# Nanobody design review: putative pterin-4-alpha-carbinolamine dehydratase

Target, a putative bacterial pterin-4-alpha-carbinolamine dehydratase: MSTTAEQLSQKKCAPCEGGVPPLSAQEARDLVAQVEGWVISDDGKRIRREWTAKHFKAAMEFLNRVAELAEEDGHHPDLHLSGYRHVTIELTTHAIGGLSENDFILAAKINRLPIAIRG

Starting nanobody (VHH): ELQLVESGGGLVQAGGSLTVSCAASGFTFSTYTMGWSRQAPGKERELVAYILRLGITFYEDTVKGRFTISRDNAKNTLYLQMNSLKPEDTAMYYCARLDTTTNEPAYWGQGTQVTVSG

Here is the predicted structure of the unmutated complex.
């Protein structure tokens, strides 16, 4: 039986059509437990994860991999690079004003991407 | 009008398998989280599995690995495949639409009885 984390990483993001409610707080909690390193925002409408890359080039390589993934799945996170190597990625589904399965699908896929981190 | 109609319950021997089904109508099935709850004699109703609109599933620990929840959004139908059934799985099984805010069952049908002997 595949784990929920495996199920997430194997799914494709799908458009959120009108009338789709945001995930409930409990659903978001159940899902965030499956994606290591991601936390739910105080207002419950976003998830975020932070990395400290080895150096600037490593941060840029990781962010470019995230960009390719986002284009393939049609779901685009907010990407932040600061302090030349500190990466923050945030996910939300603007069309519904909150979290959707897409946010967690992409989070699970991002978690599988290589990043060179400080040892 | 919202309707959830369960079927497929019955008597089965321990170790056996059974699939219960739920026909849904009166709402946009494909946009809601759906689940199966059960109520054993003398016990409170408990949610044993739920499935999100894109098919991500969650299970109560006592059924994980034995039960499989699935949905067919084109047919507005929810399923629960139950394998390796045990006498403690004996219960009335209810199809439920979960509340979008609390994730608690908000609407359910009349249920279908599953009885596991031996």
């Amino acid at each position: 039986m595949s784990t929920t984390a495996e199920q997430l990483s194997q799914k494709k993001c799908a458009p959120c059509e009108g009338g789709v409610p945001p995930l409930s707080a409990q659903e978001a909690r159940d899902l965030v437990a499956q994606v290591e390193g991601w936390v739910i925002s105080d207002d419950g409408k976003r998830i975020r994860r932070e990395w400290t890359a080895k150096h600037f080039k490593a941060a840029m390589e990781f962010l470019n991999r995230v960009a390719e993934l986002a284009e393939e799945d049609g779901h685009h996170p907010d990407l932040h690079l600061s302090g030349y190597r500190h990466v923050t990625i945030e996910l939300t589904t603007h069309a519904i004003g909150g979290l959707s399965e897409n946010d967690f699908i992409l989070a699970a896929k991002i978690n599988r991407l290589p990043i060179a981190i400080r040892g | 009008e919202l309707q959830l109609v369960e079927s497929g319950g019955g008597l089965v021997q321990a170790g056996g398998s059974l699939t219960v089904s739920c026909a849904a109508s009166g709402f946009t099935f494909s946009t809601y989280t759906m689940g199966w709850s059960r109520q054993a004699p003398g016990k409170e109703r408990e949610l044993v599995a739920y499935i999100l609109r894109l098919g991500i599933t969650f299970y109560e620990d006592t059924v994980k690995g034995r039960f499989t929840i699935s949905r067919d959004n084109a047919k507005n139908t929810l399923y629960l495949q139950m394998n390796s059934l045990k006498p403690e799985d004996t219960a009335m099984y209810y199809c439920a639409r979960l509340d979008t805010t609390t994730n608690e069952p908000a609407y359910w049908g009349q249920g279908t009885q599953v009885t596991v002997s031996g």

Numbering is sequential along each chain and follows no antibody scheme. The target site combines helical residues, including Thr4, Gln7, Leu8, Glu27, Asp30, Leu31 and Glu101, with loop residues between Lys11 and Ser24. It thus presents acidic groups beside nonpolar patches, and the nanobody meets it with all three CDRs.

All structures and outcomes here come from computation; none was measured. Each round makes one swap in the baseline, the best nanobody so far, and swaps carry forward only where stated.

## Round 1: p.Thr33Glu

Thr33 in CDR1 rests against target Glu27 and hydrogen-bonds to it. Glutamate is predicted to destabilize the complex severely, and no reliable pose emerges. A likely cause is repulsion between two carboxylates where a hydroxyl had donated a bond.

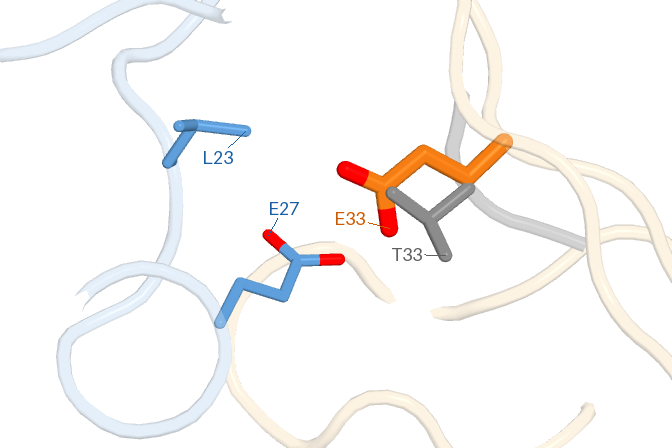
The p.Thr33Glu swap, with the old side chain gray, the new one orange, and target Leu23 and Glu27 blue. Only one of the repeated predictions is pictured each time, with dashes for its possible hydrogen bonds; the text counts only contacts that most of the models share.

## Round 2: p.Leu52His

Leu52 in CDR2 nestles among target Glu27, Leu31 and Glu101. With histidine, the modelled interface deteriorates sharply and the nanobody's placement becomes uncertain. A flat, polar ring probably fits poorly where leucine meets the nonpolar parts of these side chains.

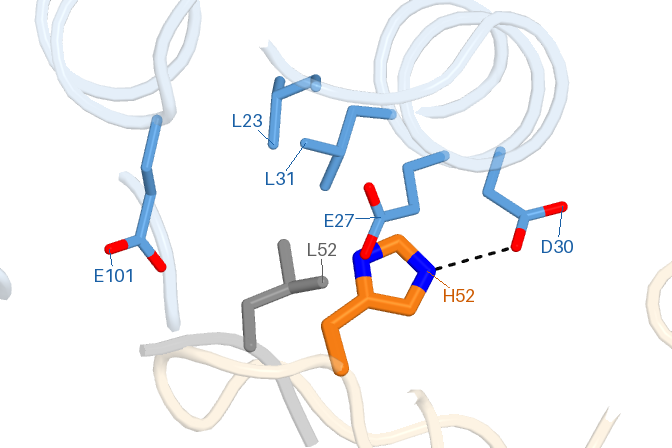
The p.Leu52His swap among target Leu23, Glu27, Leu31 and Glu101.

## Round 3: p.Leu54Ser

Leu54 in CDR2 lies against target Ala14 and Glu101, and its backbone hydrogen-bonds to Lys11 and Glu101. Serine is expected to reduce affinity greatly. No dependable binding mode remains, suggesting that leucine's nonpolar bulk holds the backbone in position for those bonds.

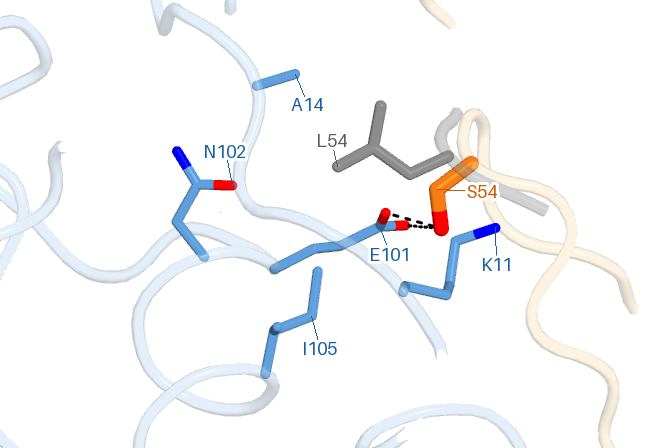
The p.Leu54Ser swap near target Lys11, Ala14 and Glu101.

## Round 4: p.Thr33Val

This swap replaces the hydroxyl of binder Thr33, a hydrogen-bond partner of target Glu27, with a methyl group. It is computed to be highly unfavorable, with no trustworthy pose. Because valine closely matches threonine in shape, the missing hydrogen bond is the likeliest cause.

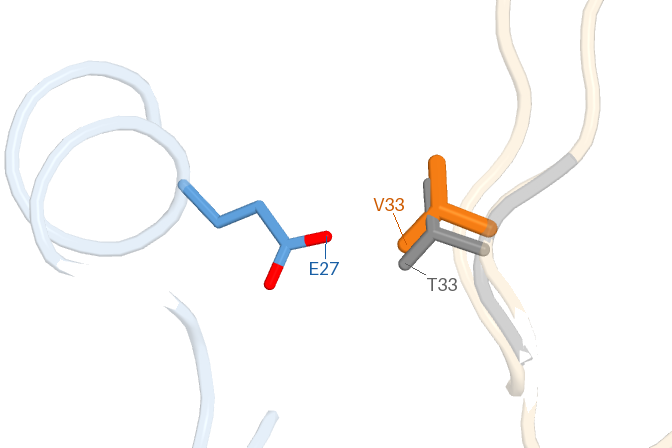
The p.Thr33Val swap beside target Glu27.

## Round 5: p.Thr31Ile

Thr31 in CDR1 only grazes target Val20 and Pro21. Isoleucine is predicted to boost binding strongly and enters the baseline. It packs against both residues, probably because a larger hydrocarbon side chain suits this nonpolar patch. Elsewhere, binder Tyr50 gains contact with target Glu27, while binder Thr57 loses its hydrogen bonds to target Thr4 and Gln7.

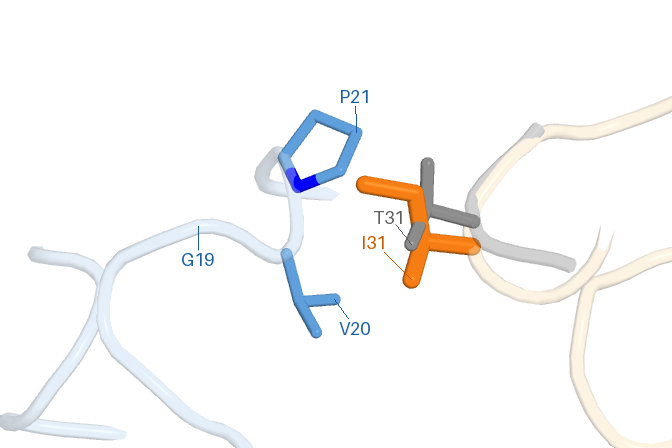
The p.Thr31Ile swap beside target Gly19, Val20 and Pro21.

## Round 6: p.Thr57Ser

Thr57 in CDR2 now just brushes target Thr4 and Gln7. The modelled interface improves with serine, which is carried forward. Its contacts are equally faint, so they do not explain the gain.

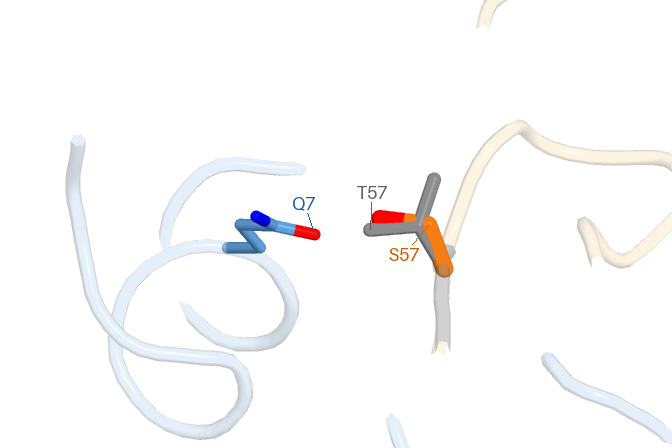
The p.Thr57Ser swap near target Gln7.

## Round 7: p.Ser57Leu

Binder Ser57 sits at the edge of contact with target Thr4 and Gln7. Leucine is predicted to diminish binding greatly, even though its backbone hydrogen-bonds to Gln7 and binder Tyr32 gains packing with target Pro21. These contacts leave the loss unexplained, but the ordering of serine, threonine and leucine suggests a preference for small side chains.

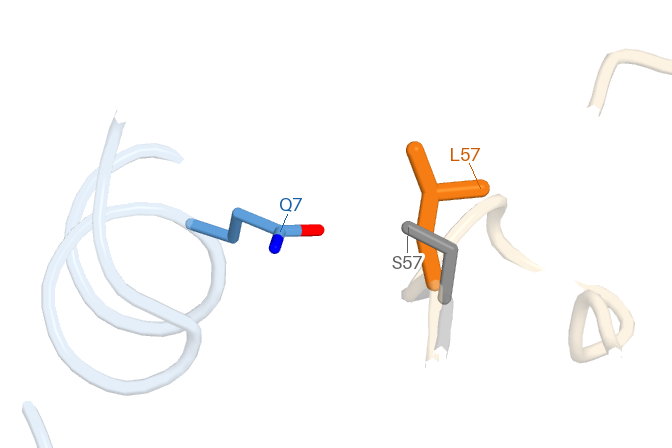
The p.Ser57Leu swap near target Gln7.

## Round 8: p.Ile56Trp

Ile56 in CDR2 fits against target Gln7, Leu8 and Lys11. Tryptophan is predicted to destabilize the complex severely, leaving no well-defined pose. The indole is probably too bulky for the space beside this helix.

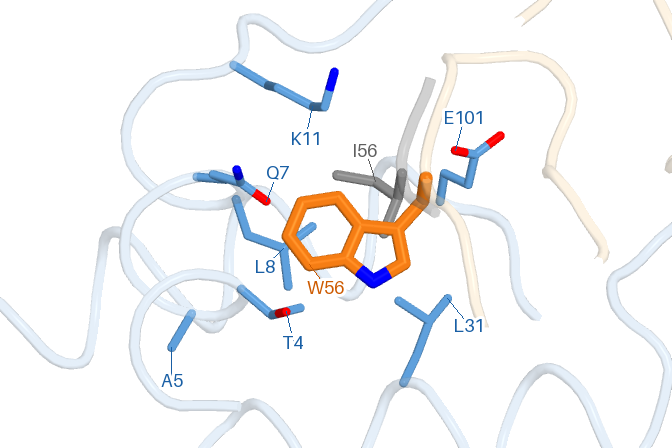
The p.Ile56Trp swap among target Thr4, Gln7, Leu8 and Lys11.

## Round 9: p.Asn103Gly

Asn103 in CDR3 leans on target Gln26 and Glu27. Glycine is expected to enhance affinity and joins the baseline. It only skims target Ser24 and Gln26, but binder Thr101 gains a backbone-to-backbone hydrogen bond with target Ala25. Removing the side chain may let CDR3 settle against the start of that helix.

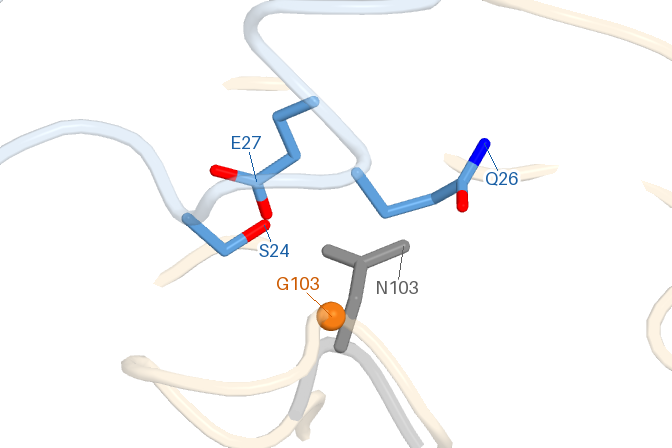
The p.Asn103Gly swap beside target Ser24, Gln26 and Glu27.

## Round 10: p.Tyr50Trp

Tyr50 in CDR2 contacts target Glu27 and hydrogen-bonds to Asp30. The modelled interface deteriorates sharply with tryptophan. The Asp30 bond survives, but binder positions 50 and 33 lose their packing against Glu27. Binder Leu52 also loses contact with target Leu23, and binder Arg53 its bond to target Pro15. The larger ring may displace its neighbors.

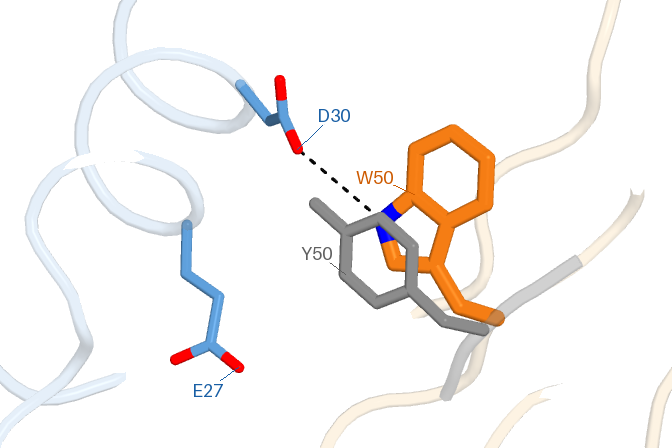
The p.Tyr50Trp swap beside target Glu27 and Asp30.

## Round 11: p.Leu52Thr

Binder Leu52 touches target Leu23, Glu27, Leu31 and Glu101 in this baseline. Threonine is computed to be unfavorable. It hydrogen-bonds to Glu101 but packs against that residue alone. Binder Arg53 loses its backbone bond to Glu101, and binder Ser57 loses a bond to target Gln7 that the baseline now has. As with histidine, a polar residue seems unable to replace leucine's packing.

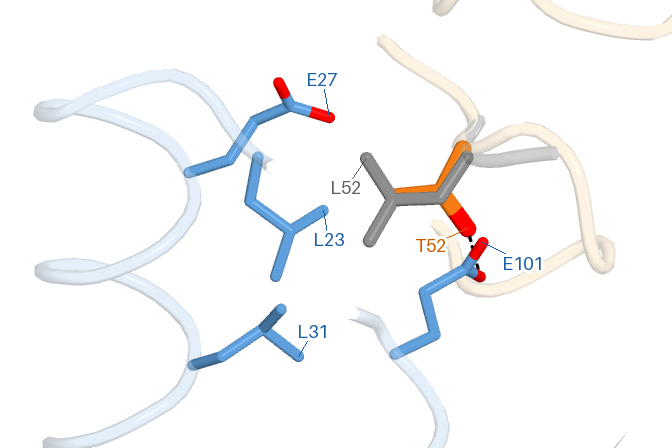
The p.Leu52Thr swap among target Leu23, Glu27, Leu31 and Glu101.

## Round 12: p.Arg53Phe

Arg53 in CDR2 hydrogen-bonds to the backbone of target Pro15, lies along Val20, and bonds to Glu101 through its own backbone. A large drop in affinity is expected with phenylalanine, which yields no convincing pose. Its ring cannot donate the bond to Pro15, which may account for the loss.

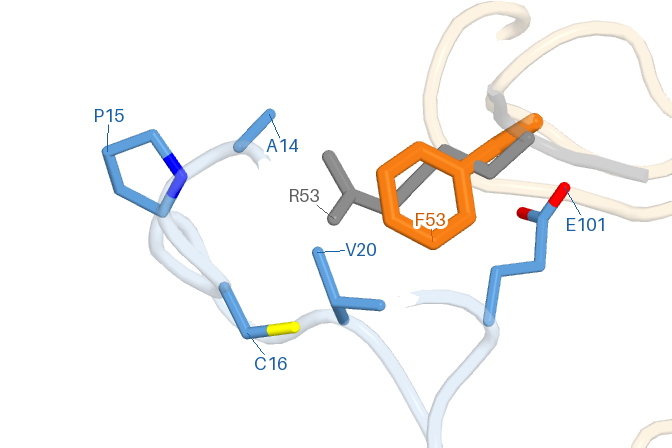
The p.Arg53Phe swap near target Pro15, Val20 and Glu101.

## Round 13: p.Thr100Tyr

Thr100 in CDR3 rests on target Pro21. Tyrosine is predicted to diminish binding. It reaches both Pro21 and Pro22, but binder Ser57 loses the hydrogen bonds it makes to target Thr4 and Gln7 in this baseline. Accommodating the ring may shift the nanobody at the expense of CDR2.

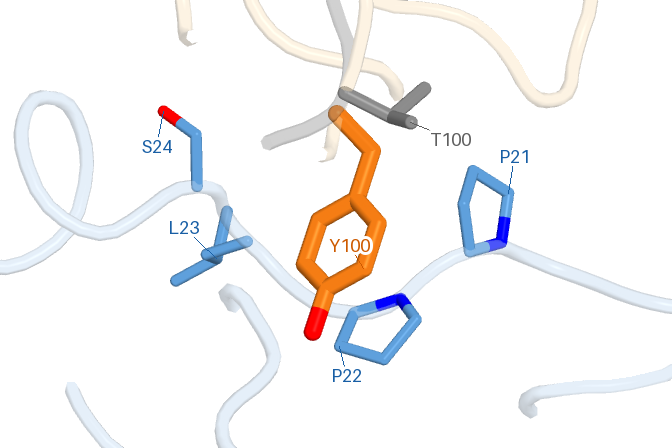
The p.Thr100Tyr swap beside target Pro21, Pro22, Leu23 and Ser24.

## Round 14: p.Ile56Gly

This swap removes the side chain that binder Ile56 sets against target Gln7, Leu8 and Lys11. The modelled interface deteriorates. The glycine backbone bonds to target Glu101, binder Ser57 trades its bonds to target Thr4 and Gln7 for bonds to Thr3, and binder Tyr59 bonds to target Ser2. These rearranged polar contacts apparently cannot repay the lost packing.

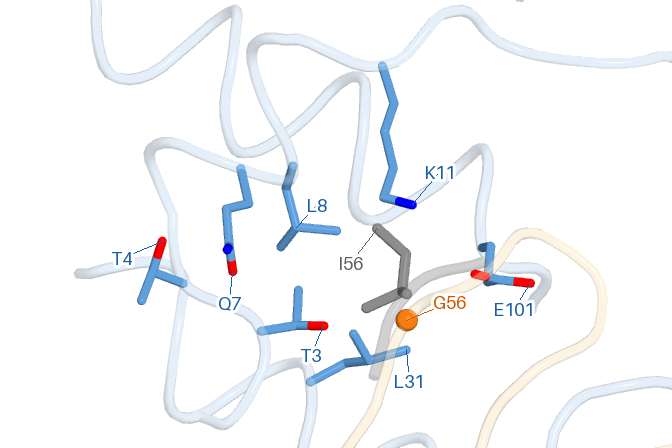
The p.Ile56Gly swap among target Thr3, Gln7, Leu8, Lys11 and Glu101.

## Round 15: p.Asp99Tyr

Asp99 in CDR3 makes only glancing contact with target Ser24. Tyrosine is computed to be highly unfavorable. It finds no lasting partner on the target, and the bond between binder Thr101 and target Ala25 disappears. Aspartate may therefore act indirectly, by supporting the shape of CDR3.

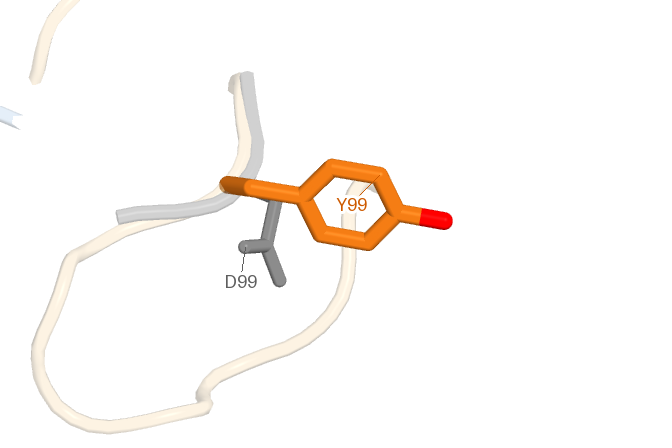
The p.Asp99Tyr swap, with no target residue close enough to draw.

## Round 16: p.Arg53Met

Methionine offers a long, flexible, uncharged chain where binder Arg53 meets target Pro15, Val20 and Glu101. It is predicted to destabilize the complex greatly, and the nanobody cannot be placed reliably. Length and nonpolar surface appear insufficient without arginine's charged, hydrogen-bonding tip.

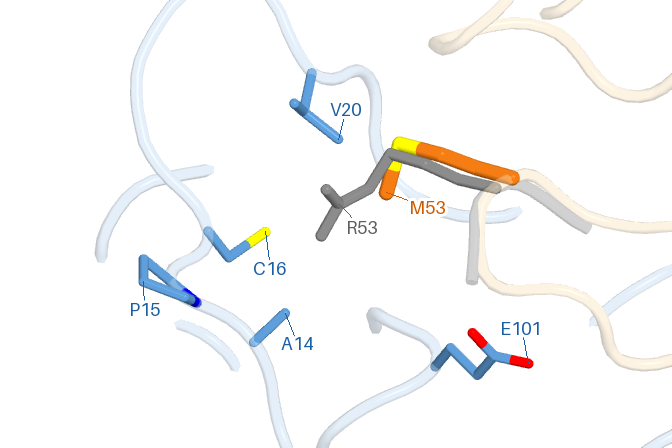
The p.Arg53Met swap near target Pro15, Val20 and Glu101.

## Round 17: p.Gly55Asp

Gly55 in CDR2 lightly touches target Gln7, Lys11 and Glu101. Aspartate leaves predicted binding essentially unchanged, and the baseline keeps glycine. Contacts here remain marginal, although binder Ser57 loses its side-chain bond to Gln7. The position seems to have room for aspartate without offering it a firm partner.

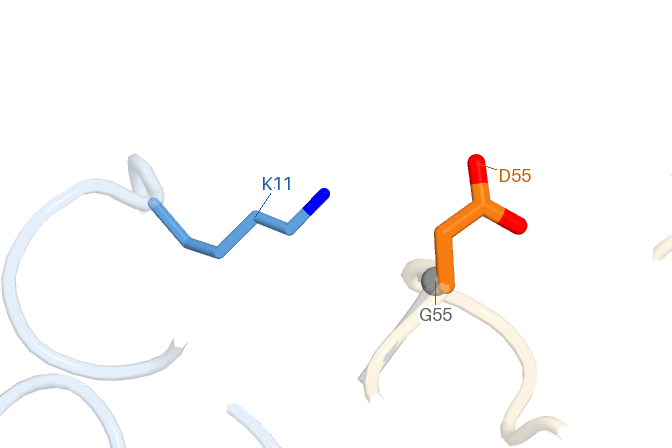
The p.Gly55Asp swap near target Lys11.

## Round 18: p.Arg53Asp

This swap reverses the charge of binder Arg53, which contacts target Pro15, Val20 and Glu101. Binding is predicted to diminish steeply, with no credible pose. Like phenylalanine and methionine, aspartate lacks a side-chain donor for Pro15, and it may also repel Glu101.

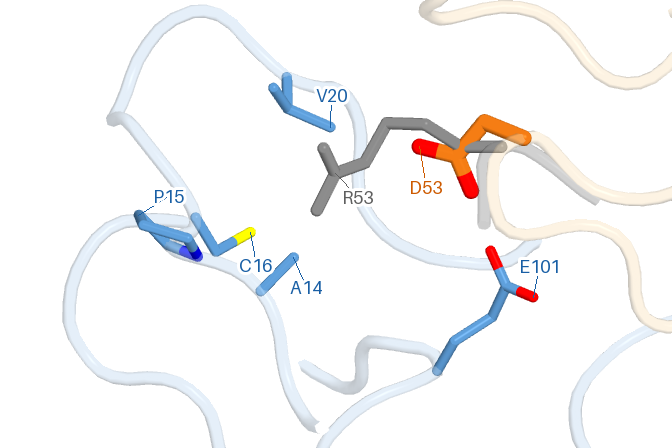
The p.Arg53Asp swap near target Pro15, Val20 and Glu101.

## Round 19: p.Thr101His

Thr101 in CDR3 shares a backbone-to-backbone hydrogen bond with target Ala25. Histidine is computed to be about neutral, so threonine stays. The new residue loses that bond and merely brushes target Ser24 and Ala25, suggesting that this bond alone explains neither round 9 nor round 15.

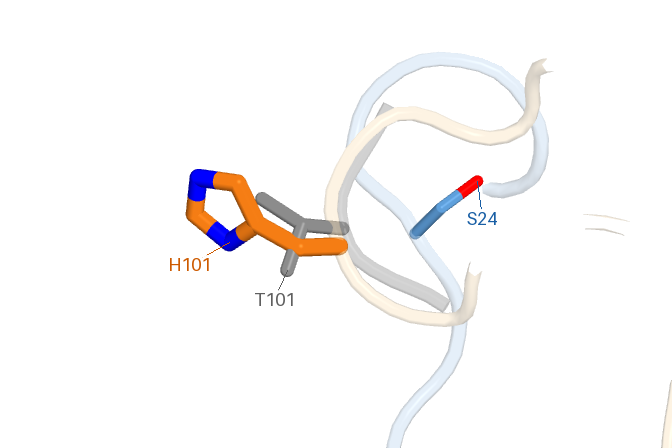
The p.Thr101His swap near target Ser24.

## Final design

The best design carries p.Thr31Ile, p.Thr57Ser and p.Asn103Gly. Its interface is modelled with confidence, and it is predicted to bind far better than the starting nanobody.

Final sequence: ELQLVESGGGLVQAGGSLTVSCAASGFTFSIYTMGWSRQAPGKERELVAYILRLGISFYEDTVKGRFTISRDNAKNTLYLQMNSLKPEDTAMYYCARLDTTTGEPAYWGQGTQVTVSG

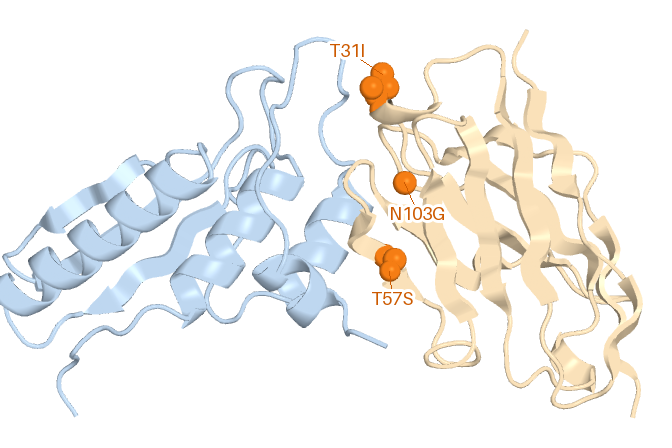
The final complex, with the target pale blue, the binder pale orange, and side chains that differ from the start as orange spheres.

## What this target wants from a binder

The predictions favor an interface centered on CDR2. Binder Leu52, Leu54 and Ile56 supply aliphatic packing, Arg53 donates a hydrogen bond to the backbone of target Pro15, and Tyr50 bonds to target Asp30. Small serine fares best of the residues tried at position 57. Binder Phe58 covers target Thr4, Asp30, Leu31 and Gln34, although no swap tests its contribution.

In CDR1, the models favor nonpolar isoleucine at position 31, against target Val20 and Pro21, and threonine's hydroxyl at 33, facing target Glu27. In CDR3, they favor glycine at 103 and retaining Asp99 and Thr100. Binder positions 55 and 101 each tolerate the one alternative tried.

The predictions argue against tryptophan at binder position 50 or 56, leucine at 57, and tyrosine at 99 or 100. They also disfavor shrinking the aliphatic CDR2 side chains or making them polar, and replacing Thr33 or Arg53. An added contact is a poor guide by itself, since several swaps gain one while predicted binding falls.